User: What surface does the minibinder cover on this target, the catalytic domain of a resolvase/invertase-type recombinase from Lacrimispora?

Target: MKTDNKKSVSRNAWIYCRVASNENNSIEMQRDRLIRFANERGFNIAGISQDIGSGLDFSRKGLAETKKAVCSKNADVVLVFNVSRIGRDTLKTTAYMKELNTLGAEFLSPTDGTIDIDFLEDAISRYYIKELS

Starting binder: MTLIEKAKKIIRKKATNIQYQEAVLKFIDEGKNANSEEELKELEFEIVSENFTEDESDEVVELIFMFYKLKKEFEEEQQ

This is the structural model for those sequences.
């Protein structure tokens, strides 16, 4: 028997892209970079969603498609170029990532690696250290 | 030097544009006085969304995330 490899070695990645306006094929460039990243890491690409729209609008269809993929267990990793692609509101962006993380997904970026969502959430939820003054 | 001032020093080095730098520093200075999560959200909107295009705001948002991470990292180093 030649293969004893376990099926869970490869991870299922979902690619999410966003641009405010799709001039000069900017969303295609973002997508292509994330496809290369997924291939370099040996991920199985389960799907791609994308939005052309404001980073302030968290009702974007691509974000909903990403969440659906995680909820249905089609993906356990979400790839974004950087965190700002998810949104322009740091609190809502962190909340979105935490929700999907609770559903079983990690977030990765080619520039930042694994996004430590719990660390970020804790950092934001503490406004400032009161006892230092 | 306070933890906030240490973080600001790094932000000044990382920012590629003085207007982005000034926006993030203003967020830091005013955000420490926020009394709720909602006040912090409102401040971020005023500083980021009212002053920058969507494309410009990418760096500003990334610098705000960097500030949060630096502040927490420095807090942990002091414990």
């Amino acid at each position: 028997m030649k293969t004893d490899n376990k099926k869970s070695v490869s991870r299922n990645a979902w690619i999410y892209c966003r641009v405010a306006s799709n001039e000069n094929n900017s969303i295609e460039m973002q997508r292509d970079r994330l496809i290369r990243f997924a291939n370099e890491r040996g991920f199985n690409i389960a799907g791609i969603s994308q939005d052309i729209g404001s980073g302030l609008d968290f009702s974007r269809k691509g974000l909903a498609e990403t969440k659906k993929a995680v909820c249905s267990k089609n993906a356990d990793v979400v790839l974004v170029f950087n965190v700002s692609r998810i949104g322009r509101d740091t609190l809502k962006t962190t909340a979105y990532m935490k929700e999907l993380n609770t559903l079983g997904a990690e977030f990765l970026s080619p520039t930042d690696g694994t996004i430590d969502i719990d660390f970020l959430e804790d950092a934001i939820s503490r406004y400032y250290i009161k006892e230092l003054s | 030097m306070t933890l906030i001032e240490k973080a600001k020093k790094i932000i000044r080095k990382k920012a590629t544009n003085i207007q982005y730098q000034e926006a993030v520093l203003k967020f830091i200075d005013e955000g420490k006085n926020a009394n709720s999560e909602e006040e912090l959200k409102e401040l971020e909107f005023e500083i980021v969304s009212e002053n920058f295009t969507e494309d410009e705001s990418d760096e500003v948002v990334e610098l705000i995330f960097m500030f949060y991470k630096l502040k927490k990292e420095f807090e942990e180093e002091q414990q």

Model: The binder's third and fourth helices cover a basic patch around target R18, R85 and R88, and a largely nonpolar stretch including target V83, F119, L120 and I124. All structures and binding effects here are model predictions, so experiments might show something different.

User: With the starting binder as the template, what does T53S do?

Model: Predicted binding is essentially unchanged. Threonine and serine both just graze target R88 from this binder loop, so the methyl group seems dispensable. The template stays.

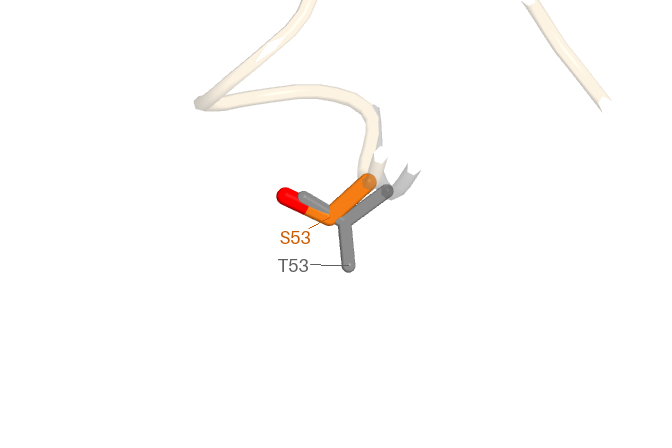
T53S, with the old side chain gray and the new one orange; target residues, blue in the close-ups, are too distant to appear here. These views use one predicted model apiece and draw its polar contacts as dashes; the description keeps to bonds found in a majority of the models.

User: What about E54K?

Model: It is predicted to bind more weakly. Binder E54, on helix 4, forms salt bridges with target R18 and R88 and hydrogen bonds with target S54 and the G55 backbone. With lysine the binder has no reliable placement, plausibly because a positive charge now faces arginines.

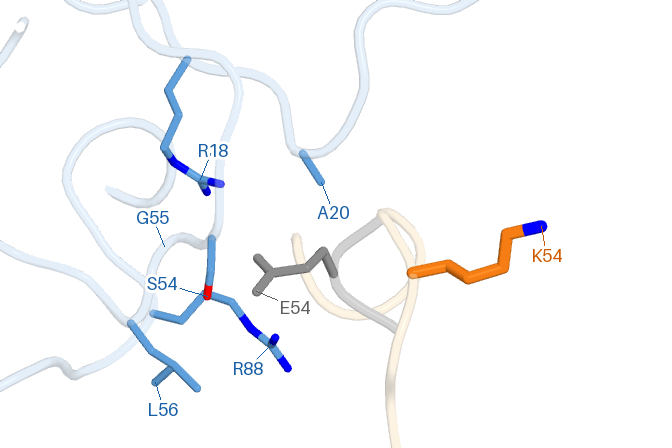
E54K laid onto the template's pose, near target R18, S54 and R88.

User: And I4K+E54R?

Model: The pair is predicted to destabilize the complex, and the binding arrangement becomes uncertain. Binder I4, on helix 1, has no lasting target contact, while arginine at 54 repeats the charge reversal. Repulsion is a reasonable suspect, though I4K could also disturb the fold.

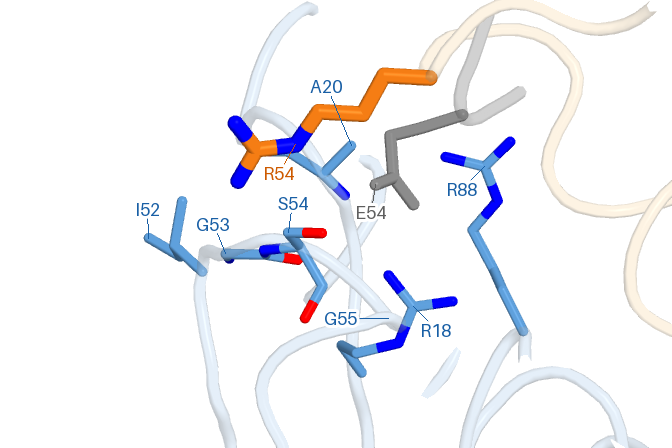
E54R laid onto the template's pose, near target R18, S54 and R88.

User: How does F65H fare?

Model: This design is predicted to bind much more weakly. Binder F65, on helix 4, nestles against target V83, T90, T93 and L120. Histidine is smaller and more polar, probably a poor match for that patch, and no dependable complex emerges.

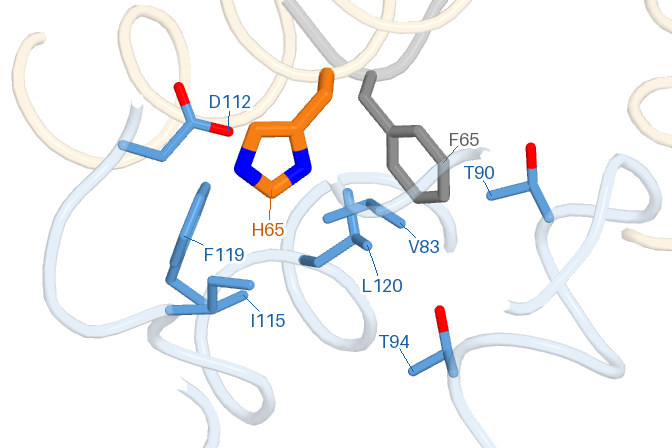
F65H beside target V83, T90 and L120.

User: What happens with N33A?

Model: The predicted stability of the complex hardly moves. Neither asparagine nor alanine keeps contact with the target from this spot on binder helix 2.

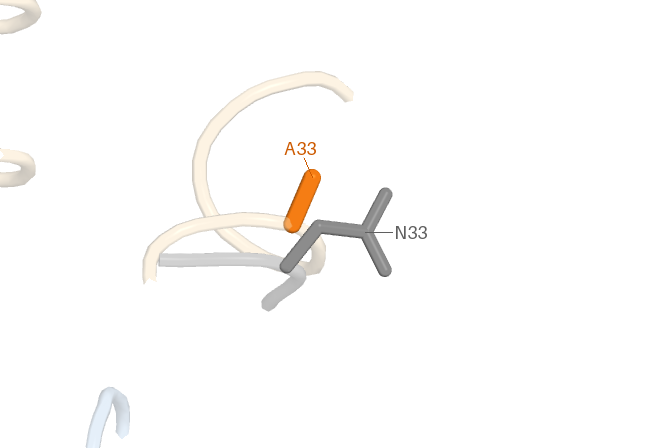
N33A, with no target residue near enough to show.

User: And I4L?

Model: It is predicted to bind about as tightly as the template. One nonpolar side chain replaces another on helix 1, and neither steadily engages the target.

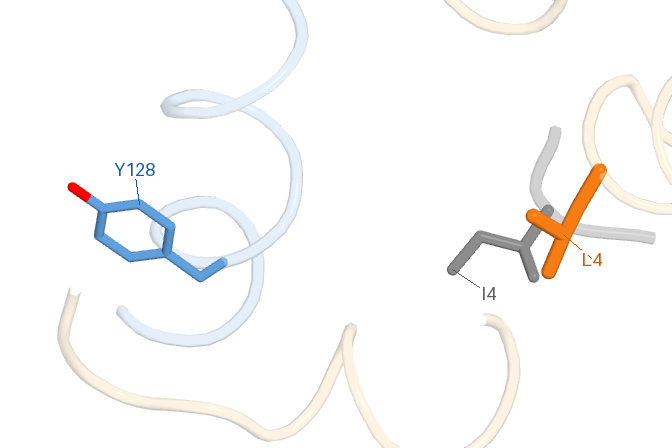
I4L, with target Y128.

User: What about I4V+K32M?

Model: Together they leave predicted binding about the same. Binder position 4 stays off the interface. On helix 2, methionine reaches target Y127 where lysine had no steady partner, but the added contact brings no evident benefit.

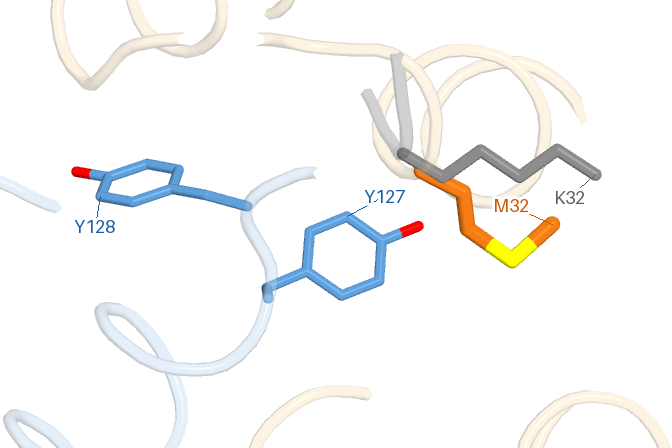
K32M near target Y127 and Y128.

User: What does Q78G do?

Model: It is predicted to have little effect on stability. Glycine can loosen a helix, but this position lies at the tail of binder helix 4, with no regular target contact before or after.

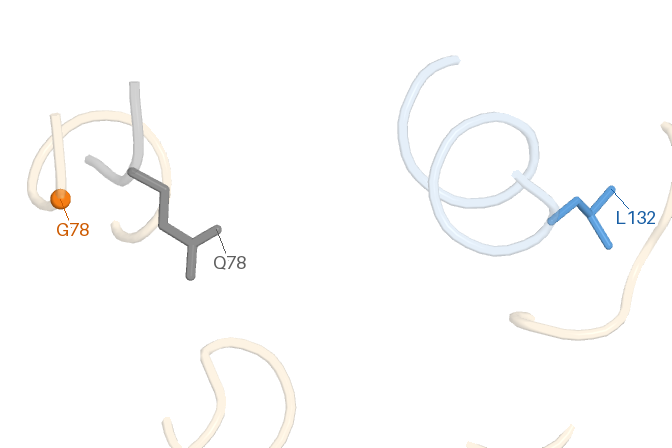
Q78G, with target L132.

User: And F65S+E75F?

Model: The prediction is for far weaker binding, with no settled position for the binder. Serine removes the ring lying against target V83 and L120, whereas binder E75 only brushed target R126. Given F65H, losing that ring is the likelier cause, although E75F may contribute.

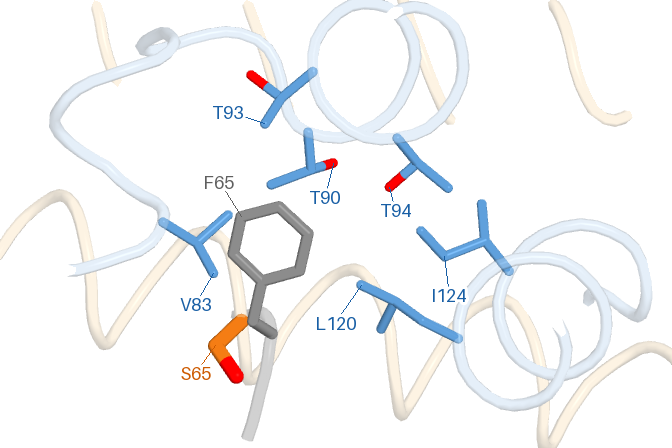
F65S laid onto the template's pose, near target V83, T90, L120 and I124.

User: How about E44F?

Model: E44F is predicted to destabilize the complex. Binder E44, on helix 3, hydrogen bonds to the side chain and backbone of target T90, despite the like charge of target D89 nearby. Phenylalanine cannot make those bonds and adds bulk, which may explain why the binder's placement becomes doubtful.

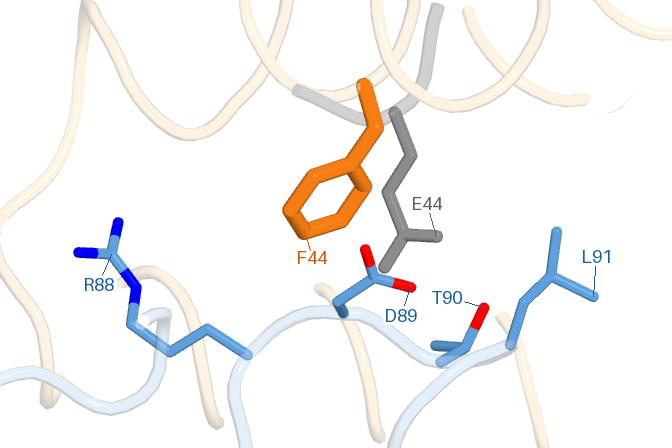
E44F laid onto the template's pose, beside target D89 and T90.

User: What does V48Q do?

Model: It is predicted to bind much more tightly. Valine on binder helix 3 hardly reaches target R88, while the longer glutamine rests against it and hydrogen bonds to both its side chain and backbone. That neutral amide probably anchors the target loop.

Elsewhere, binder D55 gains a hydrogen bond to the target A20 backbone, and binder F27 meets target Y127. Binder E54 loses its salt bridge to target R18, E44 its bond to the target T90 backbone, and E37 its contact with target L91. This design becomes the template.

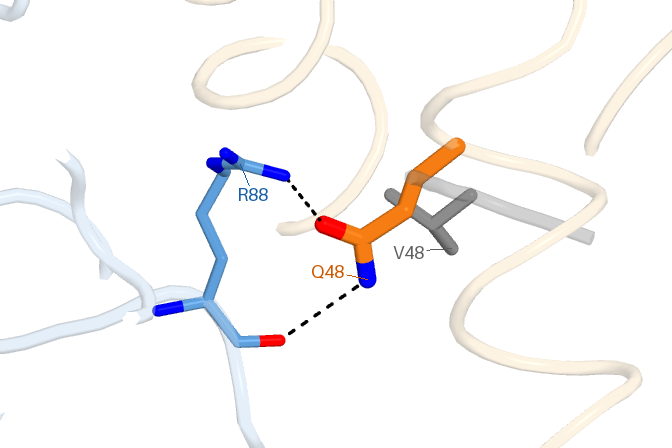
V48Q beside target R88.

User: From that template, what about E37P+E75L?

Model: A large destabilization is predicted, with no trustworthy pose. Binder E37 now lies against target Y128, and E75 has no steady partner. Proline may distort helix 3, but this design alone cannot separate the two replacements.

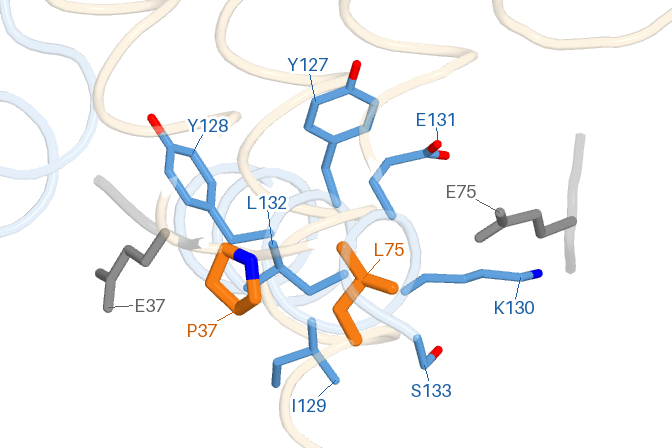
E37P+E75L laid onto the template's pose, near target Y127, Y128 and L132.

User: And K72G+E75L?

Model: This pair is predicted to stabilize the complex. Binder K72, on helix 4, touched target F119 and A123 and formed a salt bridge with target D122, but sat near the positive target R126. Glycine gives up the bridge and that possible repulsion, while leucine at 75 settles against target R126. Binder E76 gains contact with target F119 as binder K69 loses target F119 and L120.

Neither replacement can take sole credit, though the tolerance of leucine here points toward proline as the trouble in the previous design. Both join V48Q in the template.

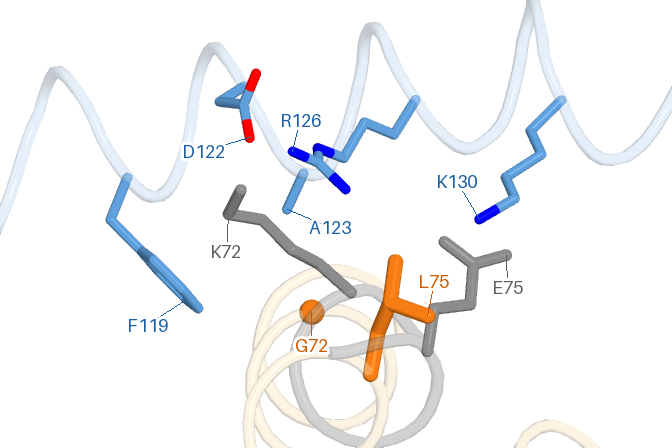
K72G+E75L near target F119, D122, A123 and R126.

User: What happens with V61E+E76W?

Model: The design is predicted to bind more weakly. At binder position 61, glutamate keeps valine's contact with target R88, touches target S84 and hydrogen bonds to target T90, but binder Q48 loses its bond to the target R88 backbone. Tryptophan at 76 also drops the contact with target F119. Either loss could outweigh the new bond.

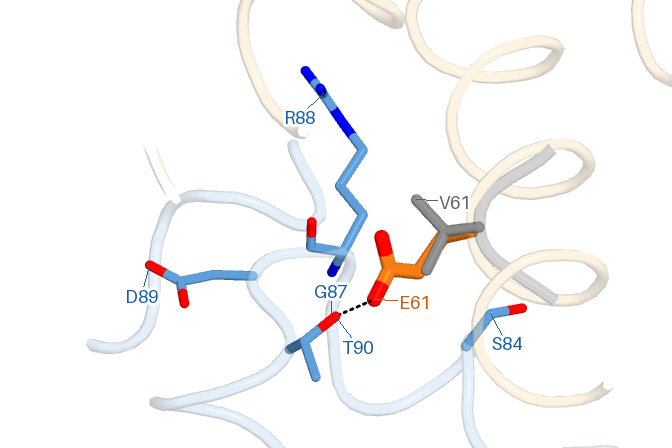
V61E among target S84, R88 and T90.

User: What about Q48E+E62Q?

Model: They are predicted to destabilize the complex greatly, and the binder shifts to a different pose. Binder E48 forms salt bridges with target R85 and R88 and bonds to the target A20 backbone, replacing glutamine's hold on target R88. Binder E62 touched target N82 and bonded to the target S84 backbone, whereas Q62 merely skims target R88 and I124. The new salt bridges apparently cannot make up for the original fit, though either replacement could drive the shift.

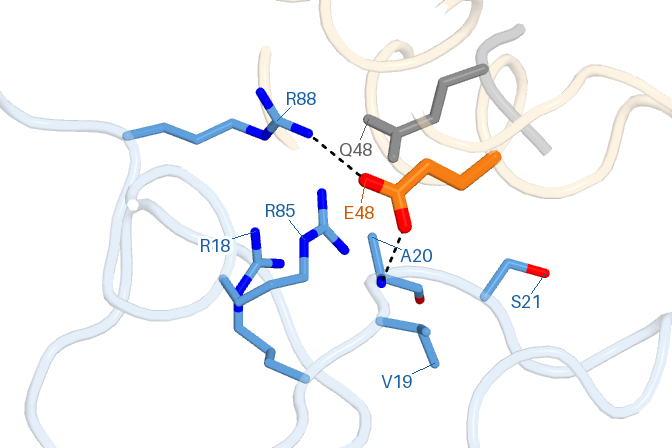
Q48E near target A20, R85 and R88, with the old binder laid onto the new pose.

User: And E73N?

Model: Much weaker binding is predicted. Binder E73, on helix 4, leans on target F119, and with asparagine the binder's position becomes unreliable. Asparagine is shorter and less suited to helices, but the contact alone does not explain so large an effect.

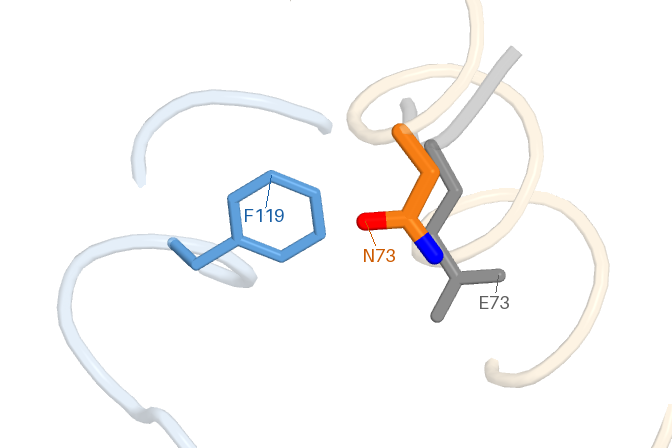
E73N beside target F119.

User: What does A34I do?

Model: It is predicted to destabilize the complex sharply. Alanine in this binder loop has no steady target contact, while isoleucine reaches target Y128. Binder S57 gains a hydrogen bond to target R88, but binder E59 loses its salt bridge with target R85. The added bulk may nudge the binder, though these changes hardly account for the size of the drop.

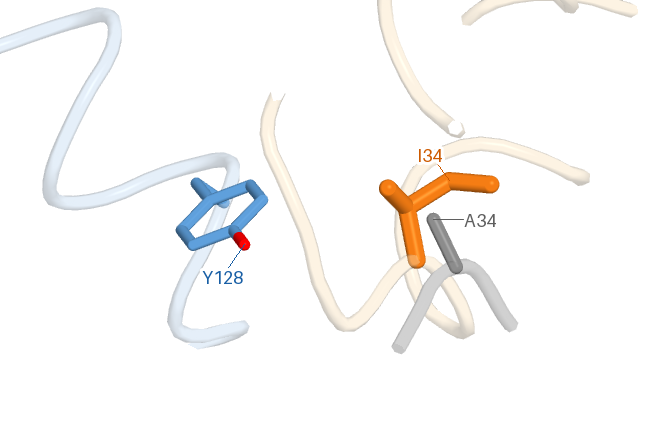
A34I near target Y128, with the old binder laid onto the new pose.

User: Which design is best overall, and what does this target want from a binder?

Model: The best is V48Q+K72G+E75L, predicted to bind much more tightly than the starting binder, with a confidently modelled interface.

Final binder: MTLIEKAKKIIRKKATNIQYQEAVLKFIDEGKNANSEEELKELEFEIQSENFTEDESDEVVELIFMFYKLKGEFLEEQQ

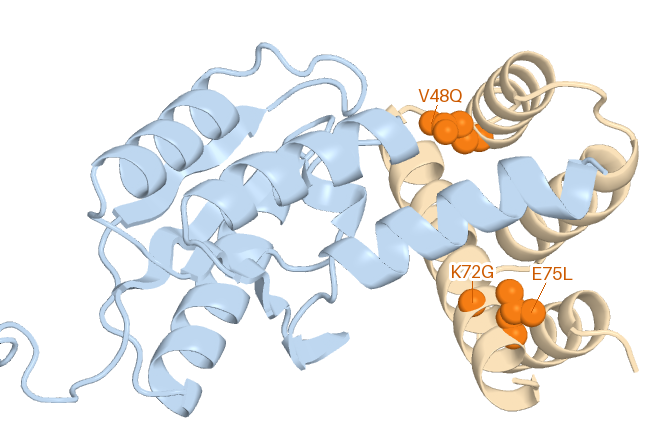
The final complex, with the target pale blue, the binder pale orange and the side chains that differ from the start as orange spheres.

At the basic patch, the predictions favor a neutral hydrogen-bonding glutamine at binder position 48 against target R88, backed by acidic side chains. Binder E54 pairs with target R88, D58 with target R18, R85 and R88, and E59 with target R85. Alongside, binder E44 bonds to target T90, D55 to target A20 and S21, and E62 to the target S84 backbone.

On the nonpolar stretch, they favor phenylalanine at binder position 65 against target V83, L120 and I124, glutamate at 73 beside target F119, and glycine at 72 combined with leucine at 75 near target R126.

They disfavor positive charge at binder position 54, smaller polar side chains at 65, phenylalanine at 44, asparagine at 73, isoleucine at 34 and probably proline at 37. Extra contacts alone are not enough, and they are best avoided when they come with a disturbed fit around target R85 and R88.